The target was ferredoxin.

Target sequence: MPFFTGSIVIEKNLSCEHLLFIDIHQGELNIADNSNKVPENVSGSYYVDEECIGCELCVDTAPDNFKMAEDGTHAYVYKQPEGDSETELSDEALSSCPVDAIGDDG

Starting minibinder sequence: PPPPMKESRAYKRIAELLRALVRGEPVSAGEFRRALDALLREHPGEEARRKARKLWRVYERLAARQ

Predicted structure:
């Protein structure tokens, strides 16, 4: 079994350089569910779906576009990205989401 | 090819455990590791291994906040 006990073993065998070789292709995998969006999203292409766990990574990455719900259980898009800078950061948030809860096909 | 990973029972269990951690409920490393192992049994391959490593890093971050 390639994954035994052992998140610790994985961490020791995964250097920063190995993580840099992980290639996430924008638009290739749109696995967020646009029929299951959280209700607070503003209309537009970007959204958070119900798979969100509330880890705050997307808010840290793209604070102009994502924020946490009042109860802290999930994030949502409060402003659609405007301009190249916000779009790049929103795409980074999408690709970095550990549960792939952010989509761009809304 | 098998159904999307996000539809699997193992993946949904992992997501549930992470949500519990966000709420402040304890989730042991052993319990989370067993859920990751189940995912890898259902989806053998490099993509699932990359996802499991990513999920474990998030577990560590959330558990440390406890």
């Amino acid at each position: 079994m390639p994954f035994f006990t052992g998140s610790i073993v994985i961490e020791k065998n995964l250097s920063c350089e190995h993580l840099l070789f992980i290639d996430i292709h924008q638009g290739e995998l749109n696995i967020a569910d646009n029929s299951n969006k959280v209700p607070e999203n503003v209309s537009g292409s970007y959204y958070v779906d119900e798979e969100c766990i509330g880890c705050e990574l997307c808010v840290d990455t793209a604070p102009d576009n994502f924020k946490m719900a009042e109860d802290g259980t999930h994030a949502y898009v409060y402003k659609q990205p405007e301009g190249d800078s916000e779009t790049e950061l929103s795409d980074e948030a999408l690709s970095s989401c550990p549960v792939d809860a952010i989509g761009d096909d809304g | 090819p098998p159904p999307p990973m996000k539809e699997s029972r193992a993946y949904k269990r992992i997501a549930e455990l992470l949500r519990a951690l966000v709420r402040g409920e304890p989730v042991s490393a052993g319990e989370f590791r067993r859920a990751l192992d189940a995912l890898l049994r259902e989806h053998p391959g490099e993509e699932a291994r990359r996802k499991a490593r990513k999920l474990w890093r998030v577990y560590e971050r959330l558990a440390a906040r406890q």

All structures and binding outcomes described here were computed by a model, and none was measured.

## Variant 1: R49K

R49K, in the binder's third helix, left computed binding essentially unchanged. It exchanged one long, positive side chain for another. Neither the starting design nor the variant could be placed reliably on the target, so there were no contacts to compare. The starting design remained the parent, the best design so far and the base for the next mutation.

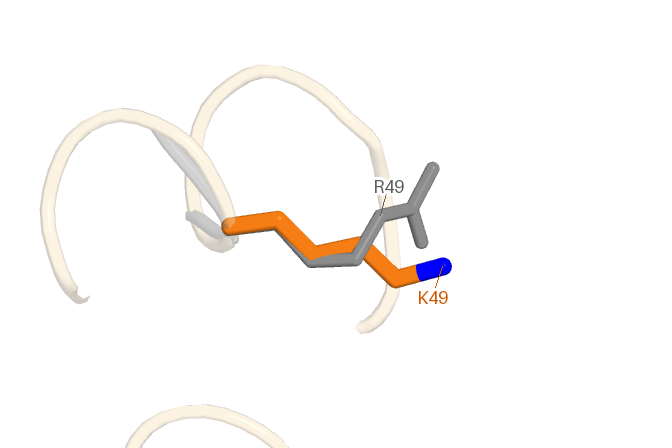
R49K is shown with the old binder overlaid on the new pose, the old side chain gray and the new one orange; target residues are blue in close-ups, but none is near enough to appear here. Here and below, any dashes link polar atoms that lie close in one sampled model; the discussion ignores those that don't recur across predictions.

## Variant 2: R19N and R41F

Combining R19N in helix 1 with R41F in helix 2 gave a predicted loss. Two arginines gave way to a short amide and an aromatic ring. Losing positive charge may have been unfavorable against such an acidic target, but the binding geometry stayed uncertain, and the two effects could not be separated. Neither mutation was kept.

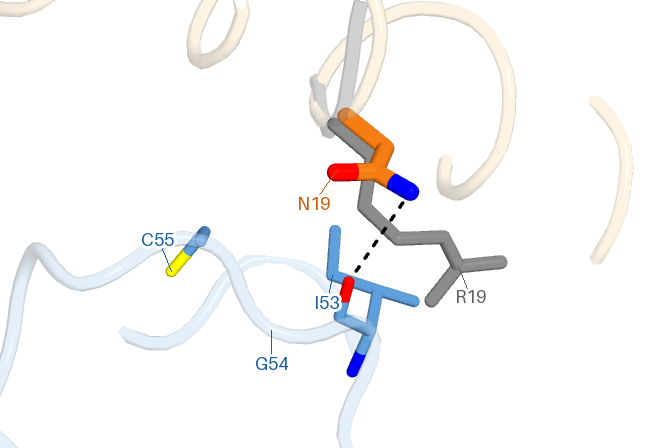
R19N is shown near target I53, G54 and C55, with the old binder overlaid on the new pose.

## Variant 3: R50Y and E60H

With R50Y and E60H, both in helix 3, the variant was about level with the parent by the score. A positive and a negative side chain were replaced by rings, leaving the net charge much the same. The model still found no dependable binding mode, and the parent stayed.

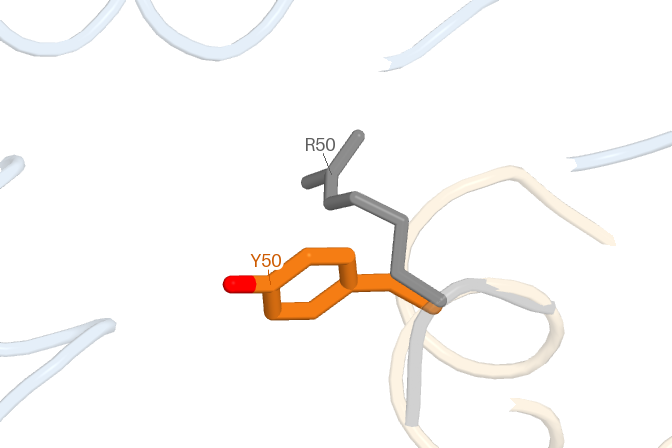
R50Y is shown with the old binder overlaid on the new pose and no target residue in range.

## Variant 4: E60H

E60H alone was also predicted to be neutral. Removing this negative charge from helix 3 did not settle the binder on the target. Comparison with the previous variant suggested that R50Y had made little difference either. E60H was not carried forward.

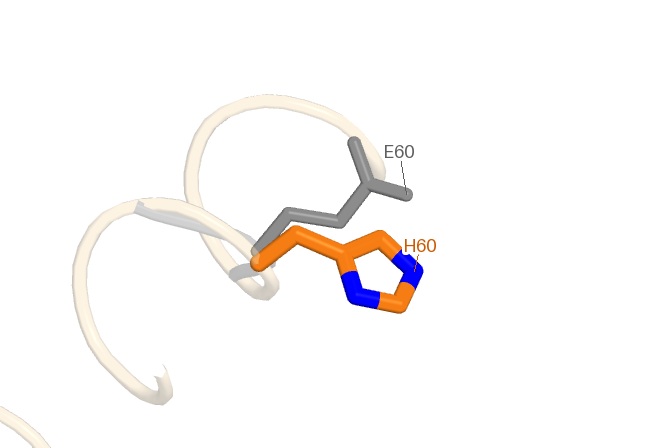
E60H is shown with the old binder overlaid on the new pose and no target residue close enough to draw.

## Variant 5: E25R and L40E

E25R, in a binder loop, and L40E, in helix 2, together produced a large predicted gain. The binder now had a credible position on the target, which its parent had lacked. Yet neither R25 nor E40 made a lasting contact with ferredoxin, so their contacts did not explain the result.

The mutations may have acted indirectly, through the binder's fold or the distribution of its charge. Neither was tried alone, so the credit belonged to the pair, and both entered the new parent.

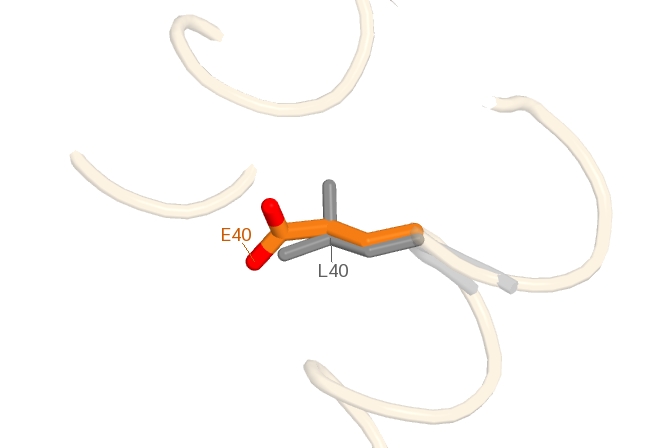
L40E is shown with the old binder overlaid on the new pose and no target residue nearby.

## Variant 6: Y11L

Y11L, in helix 1, was predicted to be severely damaging. In the parent, the tyrosine lay against target V99 and formed hydrogen bonds with that residue's backbone and with target D100. With leucine there, the binder could no longer be positioned with confidence.

Tyrosine offers both a broad ring for packing and a hydroxyl for hydrogen bonding. Leucine is shorter and has no polar group in its side chain, which probably made it a poor match for a target loop with hydrophobic and acidic residues side by side. Y11 was retained.

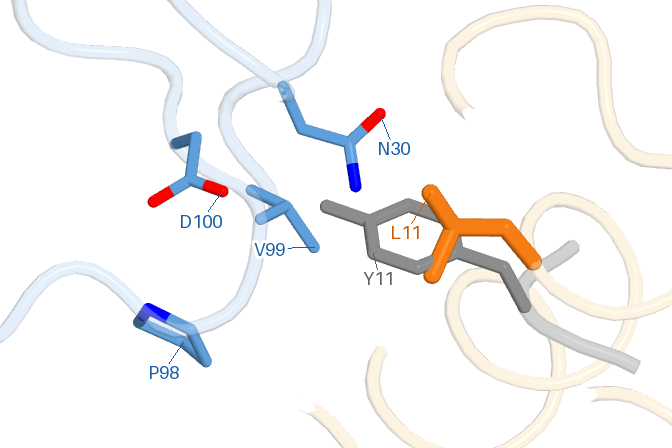
Y11L is shown with target N30, P98, V99 and D100.

## Variant 7: E7A

Computed binding went up with E7A, in the loop before helix 1. Neither the glutamate nor the alanine touched the target consistently, but elsewhere binder R19 gained a hydrogen bond to the backbone of target C52.

One plausible reading was that removing a negative charge eased repulsion from the acidic target, an effect that needs no direct contact. E7A joined E25R and L40E in the parent.

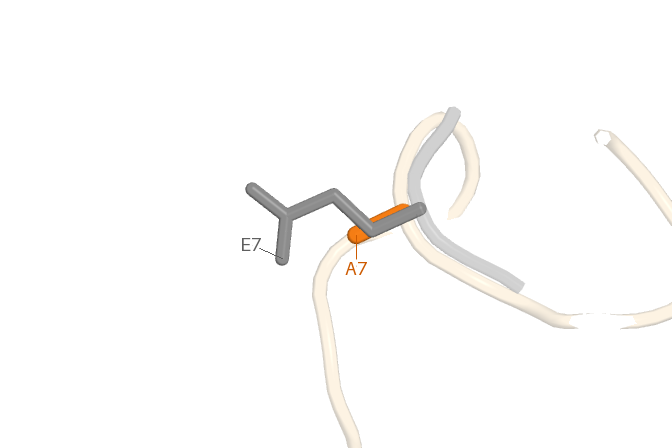
E7A is shown with no target residue close enough to draw.

## Variant 8: L18V and L62Y

The variant carrying L18V in helix 1 and L62Y in helix 3 was inferior by the score. In the parent, L18 rested against target I53 and L62 against target C55. In the variant the binder moved, so that V18 met target P98 and Y62 only grazed target S96 and P98.

Binder R19 and V22 found new packing against target C55 and L57, respectively. However, binder Y11 lost its hydrogen bond to the target's V99 backbone, and R19 lost both its bond to the target's C52 backbone and its packing on I53. Resizing the two side chains seemed to have disturbed the wider fit, although neither could be blamed alone. Both leucines stayed.

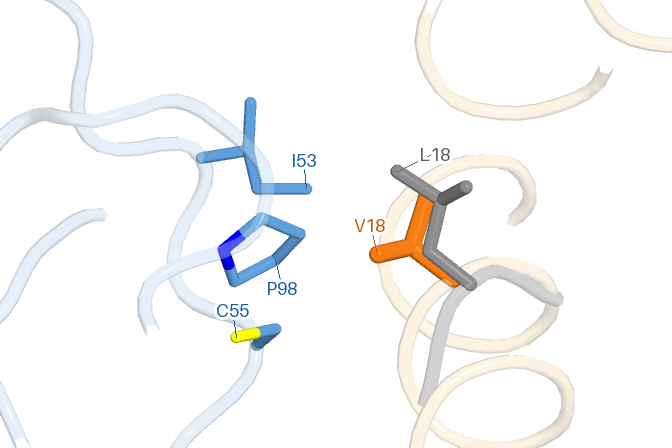
L18V is shown with target I53, C55 and P98, with the old binder overlaid on the new pose.

## Variant 9: A15M

A15M, in helix 1, caused a large predicted loss. The alanine had made only light contact with target I53 and V99, and the methionine variant had no reliable placement.

Light contact does not necessarily mean there is space to fill. Alanine's methyl group probably let the helix approach the target closely, where a much longer side chain could not be accommodated. The parent kept A15.

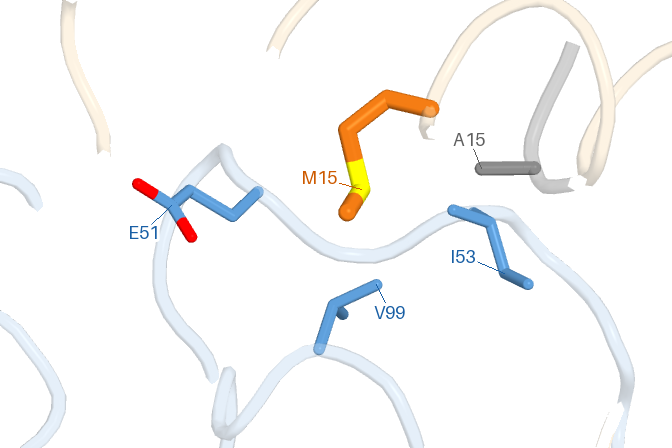
A15M is shown with target E51, I53 and V99.

## Variant 10: L55W

L55W, in helix 3, made the variant far superior by the score. The leucine had packed against target P98. Tryptophan kept that contact, extended its packing to target S96 and formed a hydrogen bond to the S96 backbone. Its flat indole suits a proline ring, and its ring NH can donate to a backbone carbonyl, a combination that probably underlay the gain.

The binder also shifted. Its K6 gained hydrogen bonds to the backbone of target S95 and C97, and traded a backbone hydrogen bond with target D100 for a salt bridge. Binder Y11 stopped packing against target V99, and binder R19 gave up its bond to the target's C52 backbone. The outcome thus reflected a rearranged interface as well as a new side chain. This variant became the parent.

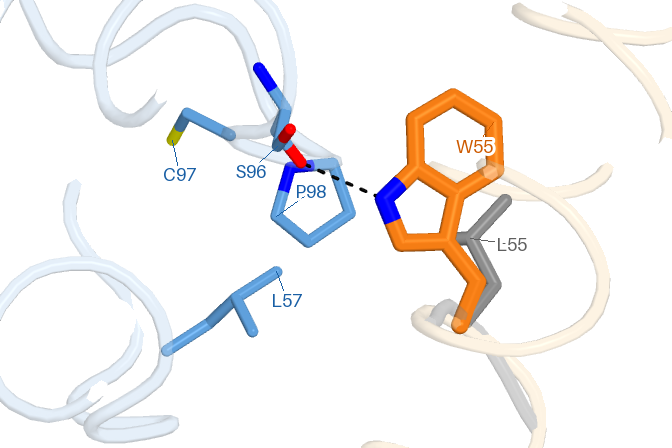
L55W is shown with target L57, S96, C97 and P98, with the old binder overlaid on the new pose.

## Variant 11: L62Y

Computed binding fell sharply when L62Y was made alone in helix 3. Like the leucine, the tyrosine packed against target C55, and it added hydrogen bonds to the backbone of target I53, G54 and C55. Binder R61 also gained a salt bridge with target E56.

Across the interface, however, binder K6 lost its bonds to the backbone of target S95 and C97, while binder Y11 exchanged a backbone bond at target P98 for one at C97. The local additions apparently did not make up for these disturbances, a reminder to judge a mutation by the whole interface. L62 was retained.

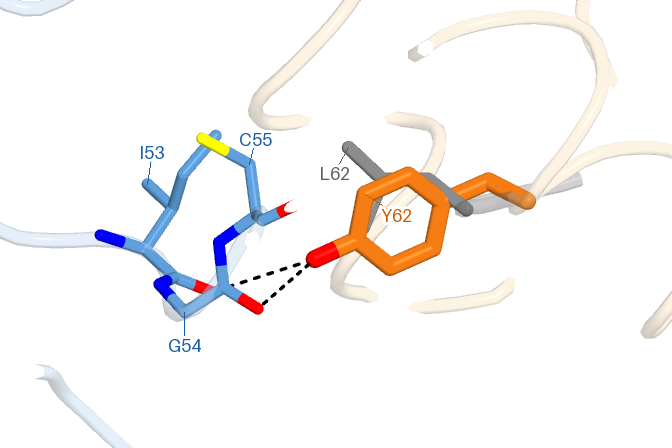
L62Y is shown with target I53, G54 and C55.

## Variant 12: W55S

W55S brought a steep predicted loss. Where the tryptophan on helix 3 had covered target S96 and P98 and bonded to the S96 backbone, serine merely brushed P98. The binder moved, and its K6 lost the backbone bonds to target S95 and C97 and the salt bridge with D100, instead contacting target I31 and the D100 backbone.

Serine can form hydrogen bonds, but it has little reach or surface. Taken together, leucine, tryptophan and serine suggested that this position favored a large side chain able to span both target residues. The parent kept W55.

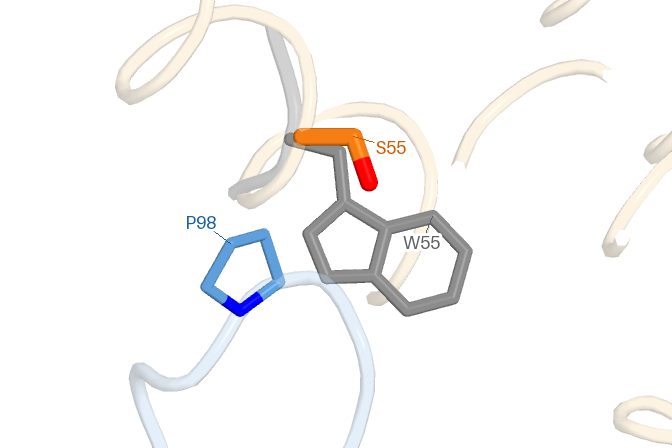
W55S is shown with target P98, with the old binder overlaid on the new pose.

## Variant 13: E47R and W55S

Pairing E47R with W55S, both in helix 3, gave a variant far inferior by the score. Binder E47 had lightly touched target S95, and R47 was only marginally in contact with target D23 and N30. S55 again scarcely reached target P98.

The binder shifted, and its K6 once more lost its bonds to the target's S95 and C97 backbone and its D100 salt bridge. New packing by binder Y11 on target V99 and binder R19 on target I53 did not compensate. Since W55S alone had produced a large loss, it was the likely cause, and E47R did not rescue it. Neither was kept.

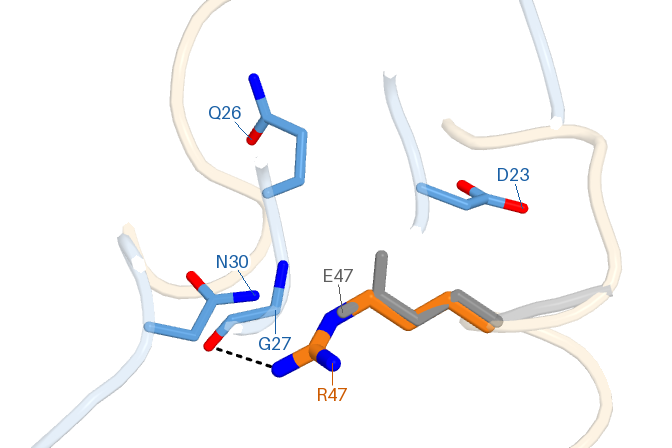
E47R is shown with target D23, Q26, G27 and N30, with the old binder overlaid on the new pose.

## Variant 14: R61H

The model predicted R61H, in helix 3, to be highly damaging. The arginine had formed a salt bridge with target D60 and a hydrogen bond to the backbone of target C55. With histidine, no trustworthy arrangement of the complex emerged. Being shorter and mostly uncharged at neutral pH, histidine probably could not serve both partners. R61 stayed.

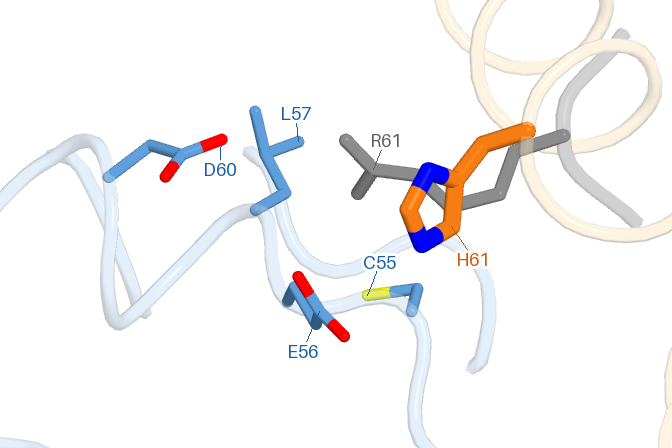
R61H is shown with target C55, E56, L57 and D60.

## Variant 15: K12V

K12V, in helix 1, sent computed binding far down. The lysine had only skimmed target N30, yet the variant lost its well-defined position on the target. So slight a contact did not explain the size of the loss. Removal of a positive charge, or valine's low preference for helices, might have contributed. The mutation was dropped.

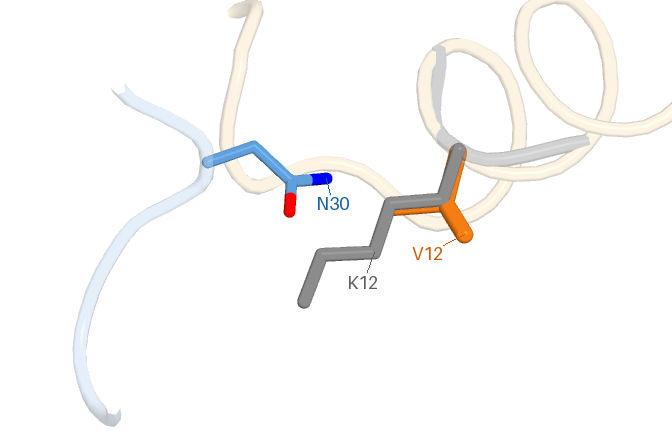
K12V is shown with target N30, with the variant overlaid on the parent's pose.

## Variant 16: R19V and K51H

A large predicted loss followed R19V in helix 1 and K51H in helix 3. In the parent, R19 formed a salt bridge with target E51 and lay against target V99, while K51 hydrogen-bonded to target S95. The variant could not be docked with confidence.

Both replacements shortened a side chain and removed positive charge, so either or both could have been responsible. The parent was unchanged.

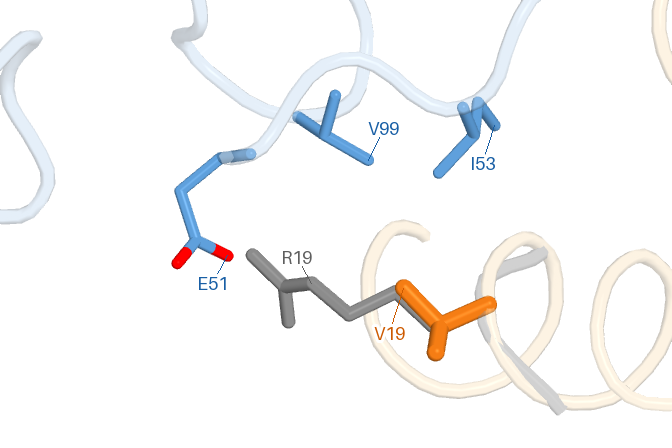
R19V is shown with target E51, I53 and V99, with the variant overlaid on the parent's pose.

## The final design

The best design was variant 10, which carried E7A, E25R, L40E and L55W. It was far superior to the starting design by the score, and its interface was predicted with confidence.

Final sequence: PPPPMKASRAYKRIAELLRALVRGRPVSAGEFRRALDALEREHPGEEARRKARKWWRVYERLAARQ

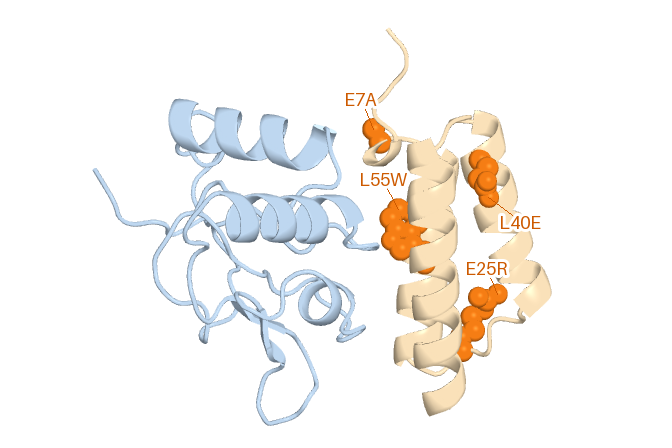
The whole final complex is shown with the target pale blue, the binder pale orange and the side chains that differ from the start as orange spheres.

## What the predictions favored

The predictions favored a binder whose first and third helices presented aromatic and hydrophobic side chains to the target segments E51 to D60 and E92 to D100. Binder Y11 and W55 each combined ring packing around target P98 with hydrogen bonds to the target backbone. A small residue suited binder position 15, beside target V99. Aliphatic binder residues L18, V22, V58 and L62 covered target P98, I53, L57 and C55, although V22 and V58 were never varied.

Long, positive side chains complemented the target's acids: binder K6, R19, K54, R61 and R65 paired with target D100, E51, E92, D60 and E56, respectively, and binder K51 bonded to target S95. Of these, only R61 was tested alone. Away from direct contact, the model preferred alanine at binder position 7 and the R25 and E40 pair.

The predictions argued against shrinking binder Y11 or W55, placing methionine at 15 or tyrosine at 62, and replacing K12 or R61 with shorter, uncharged residues. They also cautioned against adding local contacts at the expense of binder K6's hold on the target backbone.